The surface this nanobody covers is made mostly of loops, with a short helical stretch, and mixes charged side chains with hydrophobic ones. It belongs to a DUF4867 domain-containing protein from Enterococcus. All structures and binding effects here are computed estimates that experiments would need to confirm.

Target sequence: MFYQSVKSDPFLKYGQHLKDTSFHELCDYVSAKVKIPGDGNEYFASQDFIEQHAAIKEIQNRVYGEMEIQAGTCSGHNTMITAVEFHQGSEVIIAMTDCLLKVGKREDISENVYEESKMETFLLKKGEGVELYGTTLHYSPLKLDGTPYSTIVCLLKGTNQAIPEKKESLLVKKKNKFMLVSKEREDKIADGYFPGFIRQETF

Starting nanobody: QVQLVESGGGLVQAGGSLRLSCAASGITLSMYSTAWYRQDPGKQRALVARIISSVYEKYDDSVKGRFTISRDNAKNTVHLQMNSLKPEDTAVYYCNARNLRTKQDYWGQGTQVTVSS

Residues are numbered sequentially along each chain, not by an antibody scheme. Every replacement is in the nanobody, and each step is made on the running best and compared with it.

After Val55→His and Lys58→Met, both in CDR2, does binding go down?

Prediction: Yes, sharply, and the starting design stays the running best. Val55 rests against the target's Ile198, and Lys58 forms a salt bridge with the target's Glu186. The variant has no reliable pose. Methionine cannot supply the charge, and histidine may be too polar for its neighbour, but either replacement could be responsible.

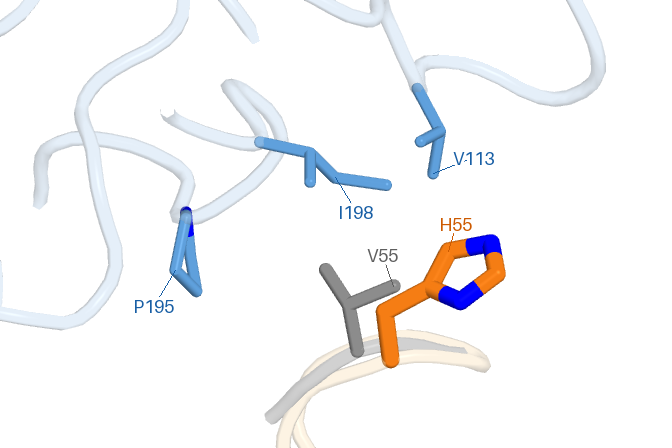
Val55→His laid onto the earlier pose near Val113, Pro195 and Ile198, with the old side chain gray, the new one orange and target residues blue. Only one of the repeated predictions is pictured each time, with dashes for its possible hydrogen bonds; the text goes by what most predictions agree on, which may be fewer bonds.

What verdict would you give Ser53→Leu with Lys58→Ile, also in CDR2?

Prediction: Very unfavourable, so neither is kept. Ser53 sits against the target's Phe194 and hydrogen-bonds to the backbone of Pro195. Leucine is bulkier and has no hydroxyl, while isoleucine cannot pair with the target's Glu186. Both losses are plausible causes, though the model cannot place this variant with confidence.

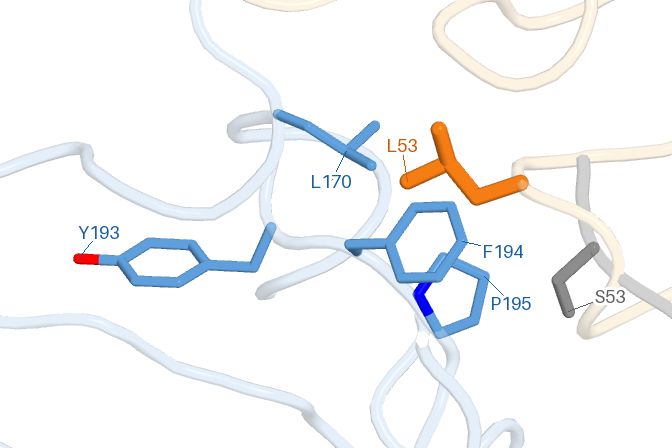
Ser53→Leu laid onto the earlier pose, with the target's Leu170, Tyr193, Phe194 and Pro195.

If you tried Ser30→Thr in CDR1 with Tyr56→Leu in CDR2, what would you anticipate?

Prediction: A large decline, and the pair is dropped. Ser30 only grazes the target's Leu170 and Phe194. Tyr56 lies against the target's Lys183, Glu186, Ile189 and Pro195 and hydrogen-bonds to Glu186. No dependable pose emerges. Losing the tyrosine is the likelier cause, although this step does not isolate it.

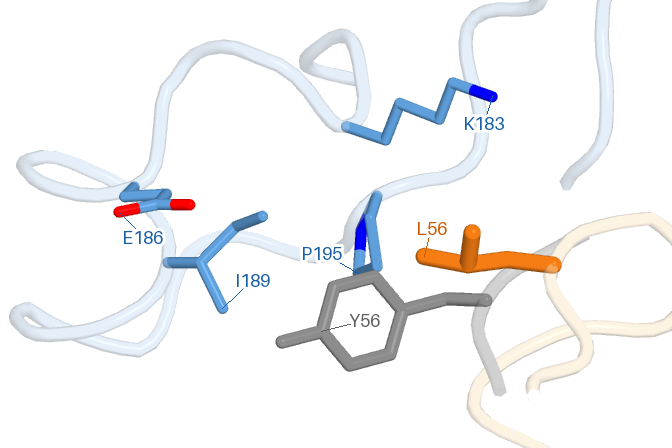
Tyr56→Leu beside the target's Lys183, Glu186, Ile189 and Pro195.

Is the combination of Tyr32→Ser in CDR1 and Tyr56→Ile a stronger binder, a weaker binder or no change?

Prediction: A much weaker binder, leaving the starting design in place. Tyr32 has no consistent contact with the target in that design, whereas isoleucine at 56 gives up both the broad ring and the hydroxyl that can reach the target's Glu186. The variant's placement is uncertain, and the blame cannot be divided.

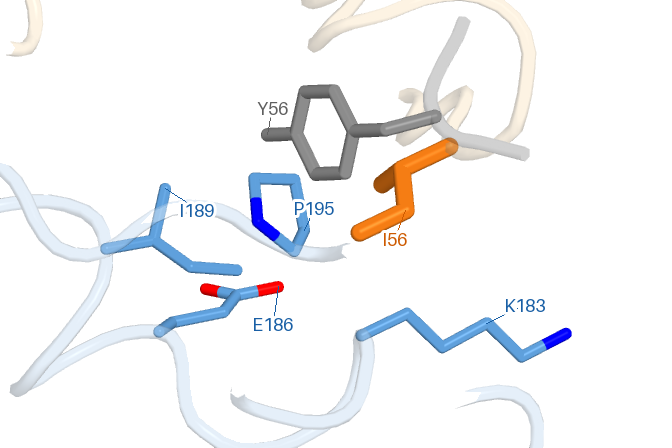
Tyr56→Ile with the target's Lys183, Glu186, Ile189 and Pro195.

Does binding fall after Ile52→Leu in CDR2 and Lys103→Trp in CDR3?

Prediction: Yes, steeply, and both are discarded. Ile52 presses against the target's Phe194 and Pro195, and Lys103 hydrogen-bonds to the backbone of the target's Ala190. Leucine branches differently, and tryptophan puts a rigid ring where a flexible amine-tipped chain was. Either might spoil the fit, but there is no trustworthy pose to inspect.

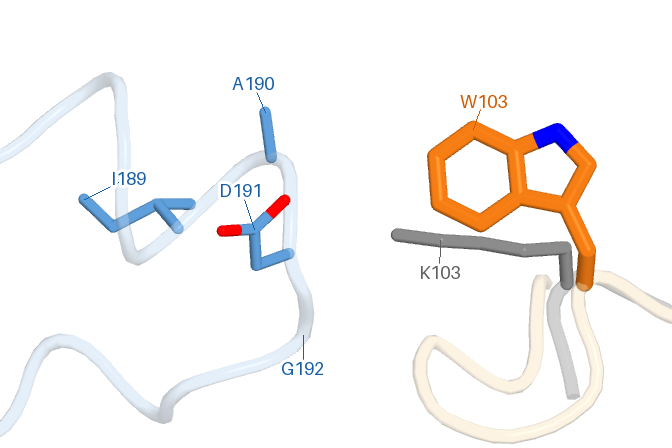
Lys103→Trp laid onto the earlier pose, near the target's Ile189, Ala190, Asp191 and Gly192.

What is the verdict on Ser54→Arg with Val55→Ile in CDR2?

Prediction: Favourable; binding goes up, and this pair joins the running best. Ser54 only brushes the target's Val113, while the longer arginine lies against it. At 55, valine reaches just Ile198 on the target, but isoleucine also meets Val113, Pro195, Gly196 and Phe197. Its extra carbon seems to fill out a largely hydrophobic patch. The gain belongs to the pair, since neither is tried alone.

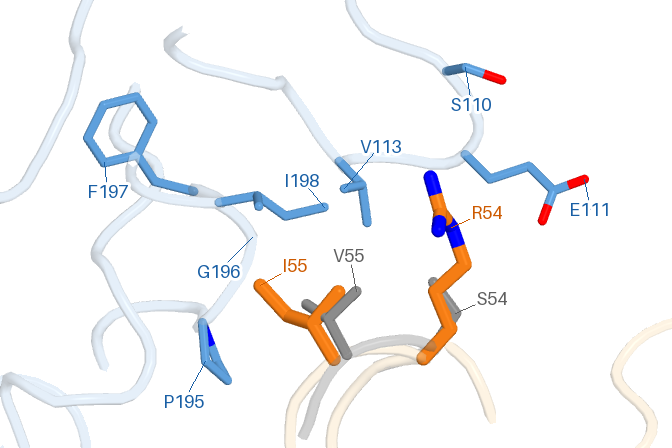
Val55→Ile and Ser54→Arg among the target's Ser110, Glu111, Val113, Pro195, Gly196, Phe197 and Ile198.

What would you anticipate from Tyr56→Ser alone?

Prediction: A large decline, so tyrosine stays. Serine keeps a hydroxyl, but is probably too short to bring it to the target's Glu186 or to cover Lys183, Ile189 and Pro195. The model finds no convincing pose, and this time the loss traces to position 56 itself.

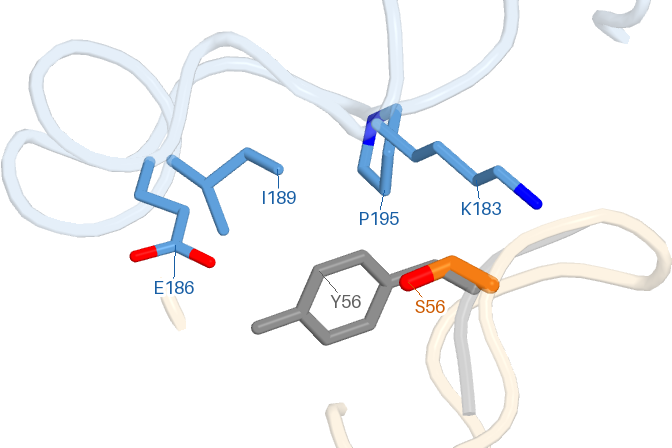
Tyr56→Ser facing the target's Lys183, Glu186, Ile189 and Pro195.

Where does Ser30→Glu in CDR1 belong: stronger binder, weaker binder or no change?

Prediction: Essentially no change, and the running best keeps serine. The serine skims the target's Leu170 and Phe194, and glutamate just as lightly skims Asn112 and Leu170. The nanobody's Tyr32 also settles against the target's Glu168, without evident benefit. Position 30 appears to lie at the rim, where a charge can be tolerated.

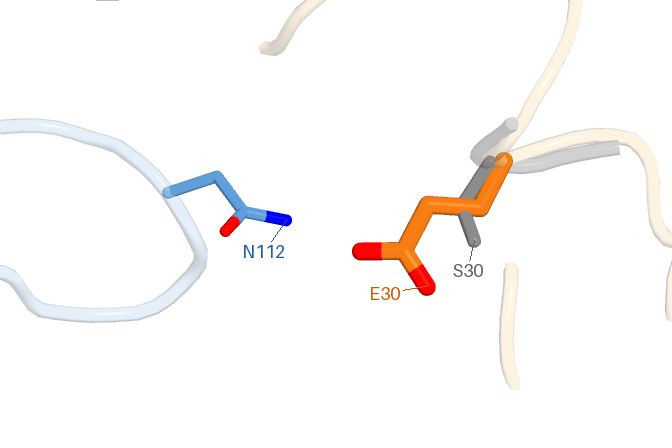
Ser30→Glu near the target's Asn112.

With Tyr56→Ile as the only replacement, does binding go down?

Prediction: Yes, by a wide margin, and it is not kept. Isoleucine is hydrophobic, but it has neither tyrosine's flat face for the target's Lys183, Ile189 and Pro195 nor a donor for Glu186. No reliable pose results. Hydrophobicity alone seems insufficient here.

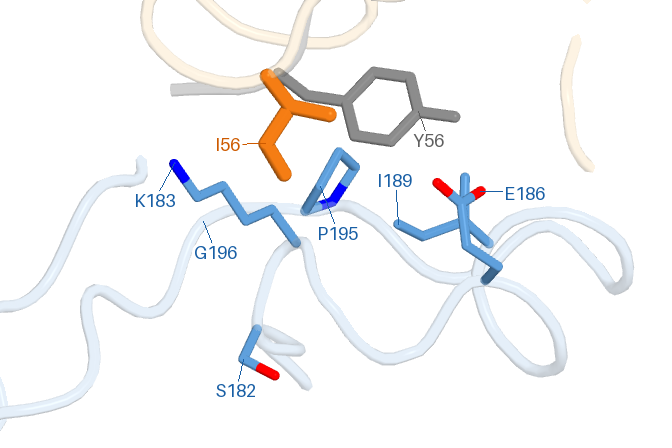
Tyr56→Ile laid onto the earlier pose, with the target's Ser182, Lys183, Glu186, Ile189, Pro195 and Gly196.

How would you judge Ser53→Asp with Arg54→Asn in CDR2?

Prediction: Very unfavourable, and the running best is unchanged. Aspartate brings a negative charge to the spot where serine meets the target's Phe194 and the backbone of Pro195. Asparagine lacks the length with which arginine covers the target's Val113. The pose is too uncertain to show which matters more.

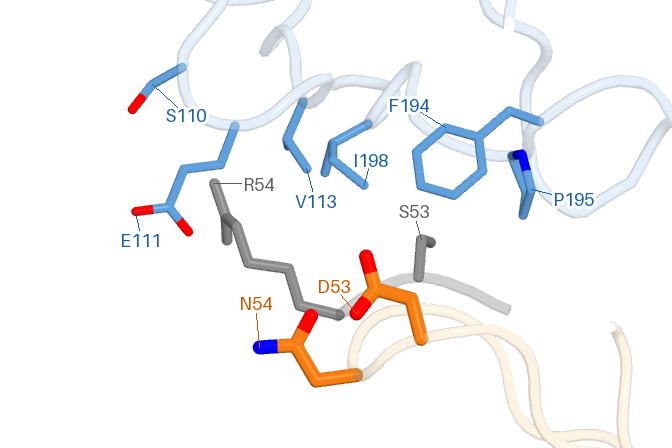
Ser53→Asp and Arg54→Asn with the target's Ser110, Glu111, Val113, Phe194, Pro195 and Ile198.

If you tried Tyr56→Leu with Leu100→Ile in CDR3, what would you expect?

Prediction: A decline, so neither is carried forward. Of tyrosine's partners on the target, Leu56 keeps only Pro195, and the hydrogen bond to Glu186 is gone. Leu100 rests on the target's Gly192, whereas isoleucine merely grazes Gly192 and Leu170. The nanobody's Ile52 also loses its contact with the target's Phe194. The interface appears to loosen in several places at once.

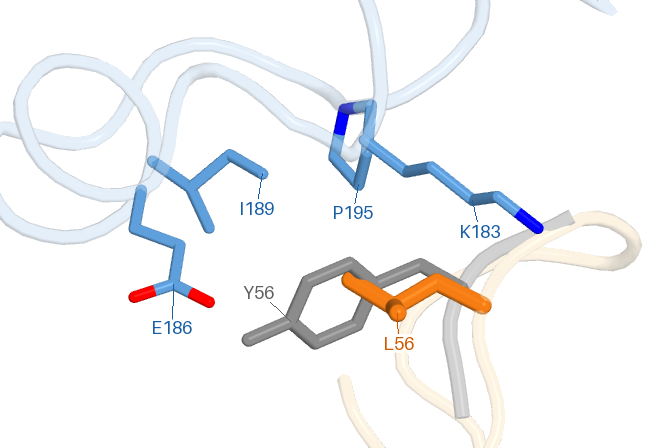
Tyr56→Leu alongside the target's Lys183, Glu186, Ile189 and Pro195.

Does Tyr32→Asp in CDR1 make a stronger binder, a weaker binder or no difference?

Prediction: A much weaker binder, and it is set aside. In the running best, Tyr32 hydrogen-bonds to the target's Glu168. Aspartate is shorter, cannot normally donate that bond and would bring a negative charge toward another. Repulsion is a reasonable inference, though the variant has no dependable pose to confirm it.

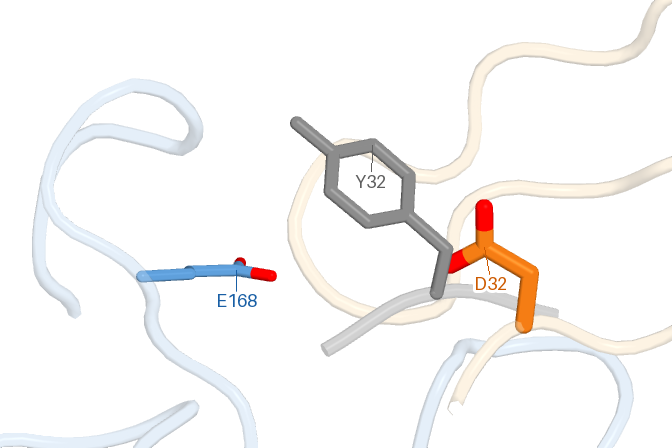
Tyr32→Asp near the target's Glu168.

After Ile55→Val in CDR2 and Lys103→Asn in CDR3, does binding drop?

Prediction: Yes, sharply, so isoleucine and lysine remain. Valine retreats to the target's Ile198, giving up Val113, Pro195, Gly196 and Phe197. Asn103 has no lasting contact with the target, so the hydrogen bond to the Ala190 backbone disappears. Both side chains look too short, but their separate costs are unknown.

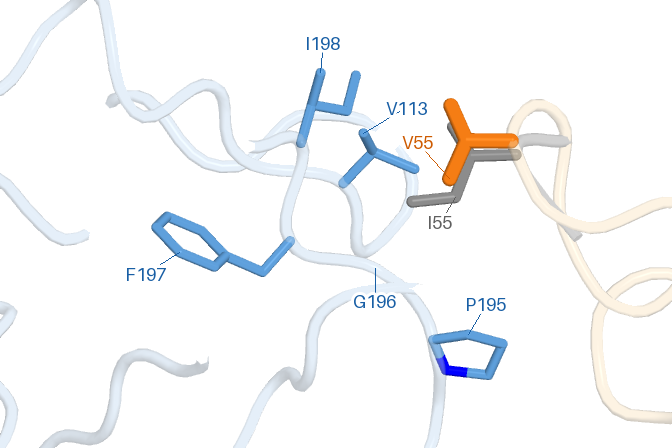
Ile55→Val with the target's Val113, Pro195, Gly196, Phe197 and Ile198.

What verdict would you give Tyr56→Trp?

Prediction: Unfavourable; binding goes down, and tyrosine is retained. Tryptophan still lies against the target's Lys183 and Pro195 and hydrogen-bonds to Glu186, but no longer packs closely with Glu186 or Ile189. Elsewhere, the nanobody's Arg101 gains a salt bridge with the target's Glu168 and a hydrogen bond to the Asp191 backbone, which do not make up the difference. An aromatic donor seems to preserve part of tyrosine's role, which may explain why the loss is smaller than with serine or isoleucine.

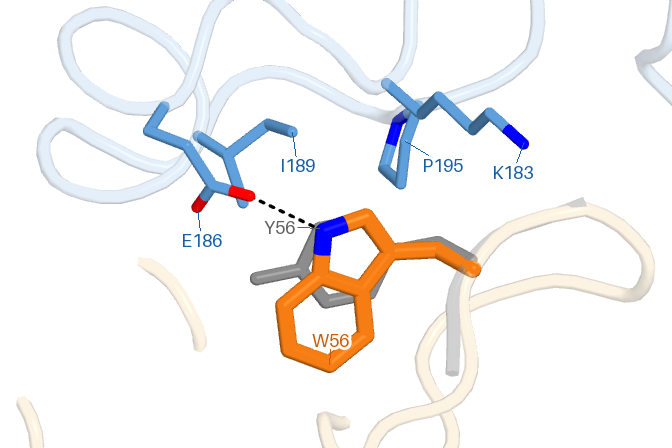
Tyr56→Trp against the target's Lys183, Glu186, Ile189 and Pro195.

What would you anticipate from Arg54→Gln in CDR2 with Leu100→Val in CDR3?

Prediction: A large decline, and both are dropped. Each shortens a side chain that touches the target, Arg54 at Val113 and Leu100 at Gly192, and glutamine also removes a positive charge. Lost reach could explain the result, but the variant cannot be placed reliably and neither replacement is isolated.

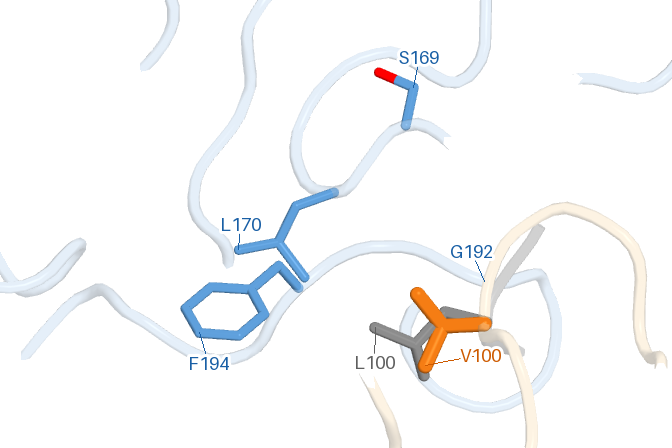
Leu100→Val laid onto the earlier pose, near the target's Ser169, Leu170, Gly192 and Phe194.

How would you sort Arg101→Asn in CDR3: stronger binder, weaker binder or no change?

Prediction: A stronger binder, and it becomes the running best. Arg101 lies against the target's Ile163 and hydrogen-bonds to the backbones of Ile163 and Lys173, but holds its positive charge close to that of Lys173. Asparagine instead nestles against the target's Lys166 and Lys173 and hydrogen-bonds to Ser169 and the Lys167 backbone. The nanobody's Thr102 also gains contact with the target's Lys167 and Glu168. A small, neutral, polar side chain probably relieves the repulsion and lets CDR3 settle against this lysine-rich loop.

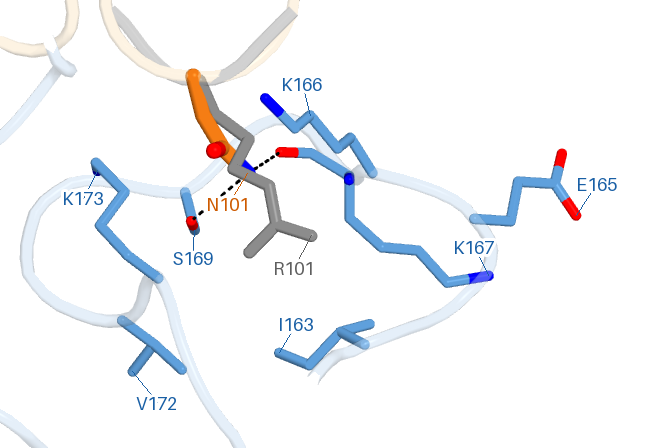
Arg101→Asn among the target's Ile163, Glu165, Lys166, Lys167, Ser169, Val172 and Lys173.

The best design overall carries Ser54→Arg, Val55→Ile and Arg101→Asn. It is predicted to bind far better than the starting nanobody, and its interface is modelled with confidence.

Final nanobody: QVQLVESGGGLVQAGGSLRLSCAASGITLSMYSTAWYRQDPGKQRALVARIISRIYEKYDDSVKGRFTISRDNAKNTVHLQMNSLKPEDTAVYYCNARNLNTKQDYWGQGTQVTVSS

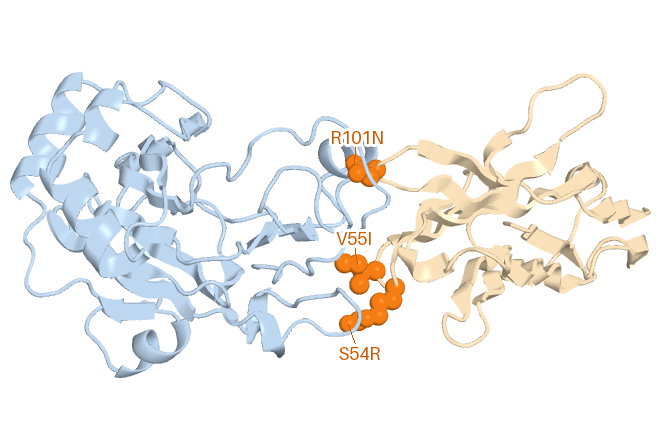
The whole final complex, with the target pale blue, the nanobody pale orange and the side chains that differ from the start as orange spheres.

For this target, the predictions favor a CDR2 that fits closely over the stretch from Phe194 to Ile198 and the nearby helix. Tyrosine at nanobody position 56 has the firmest support, combining a flat ring with a hydrogen bond to the target's Glu186. Serine, isoleucine and tryptophan each do worse there. Around it, they favor Ile52, a small Ser53, Ile55 for the hydrophobic patch, Lys58 to pair with Glu186, and Arg54, which in the final model covers the target's Val113 and forms a salt bridge with Glu111. The evidence for these neighbours comes from paired replacements, so it is less certain.

In the other loops, the predictions favor Met31 against the target's Leu170, Tyr32 as a donor to Glu168, and a neutral Asn101 beside Thr102 on the lysine-rich loop. Leu100 over the target's Gly192 and Phe194 and Lys103 reaching the Ala190 backbone also look worth keeping, while position 30 tolerates glutamate. The things to avoid are an acid at 32 facing the target's Glu168, a positive charge at 101 beside its Lys173, and shorter side chains where the interface relies on reach.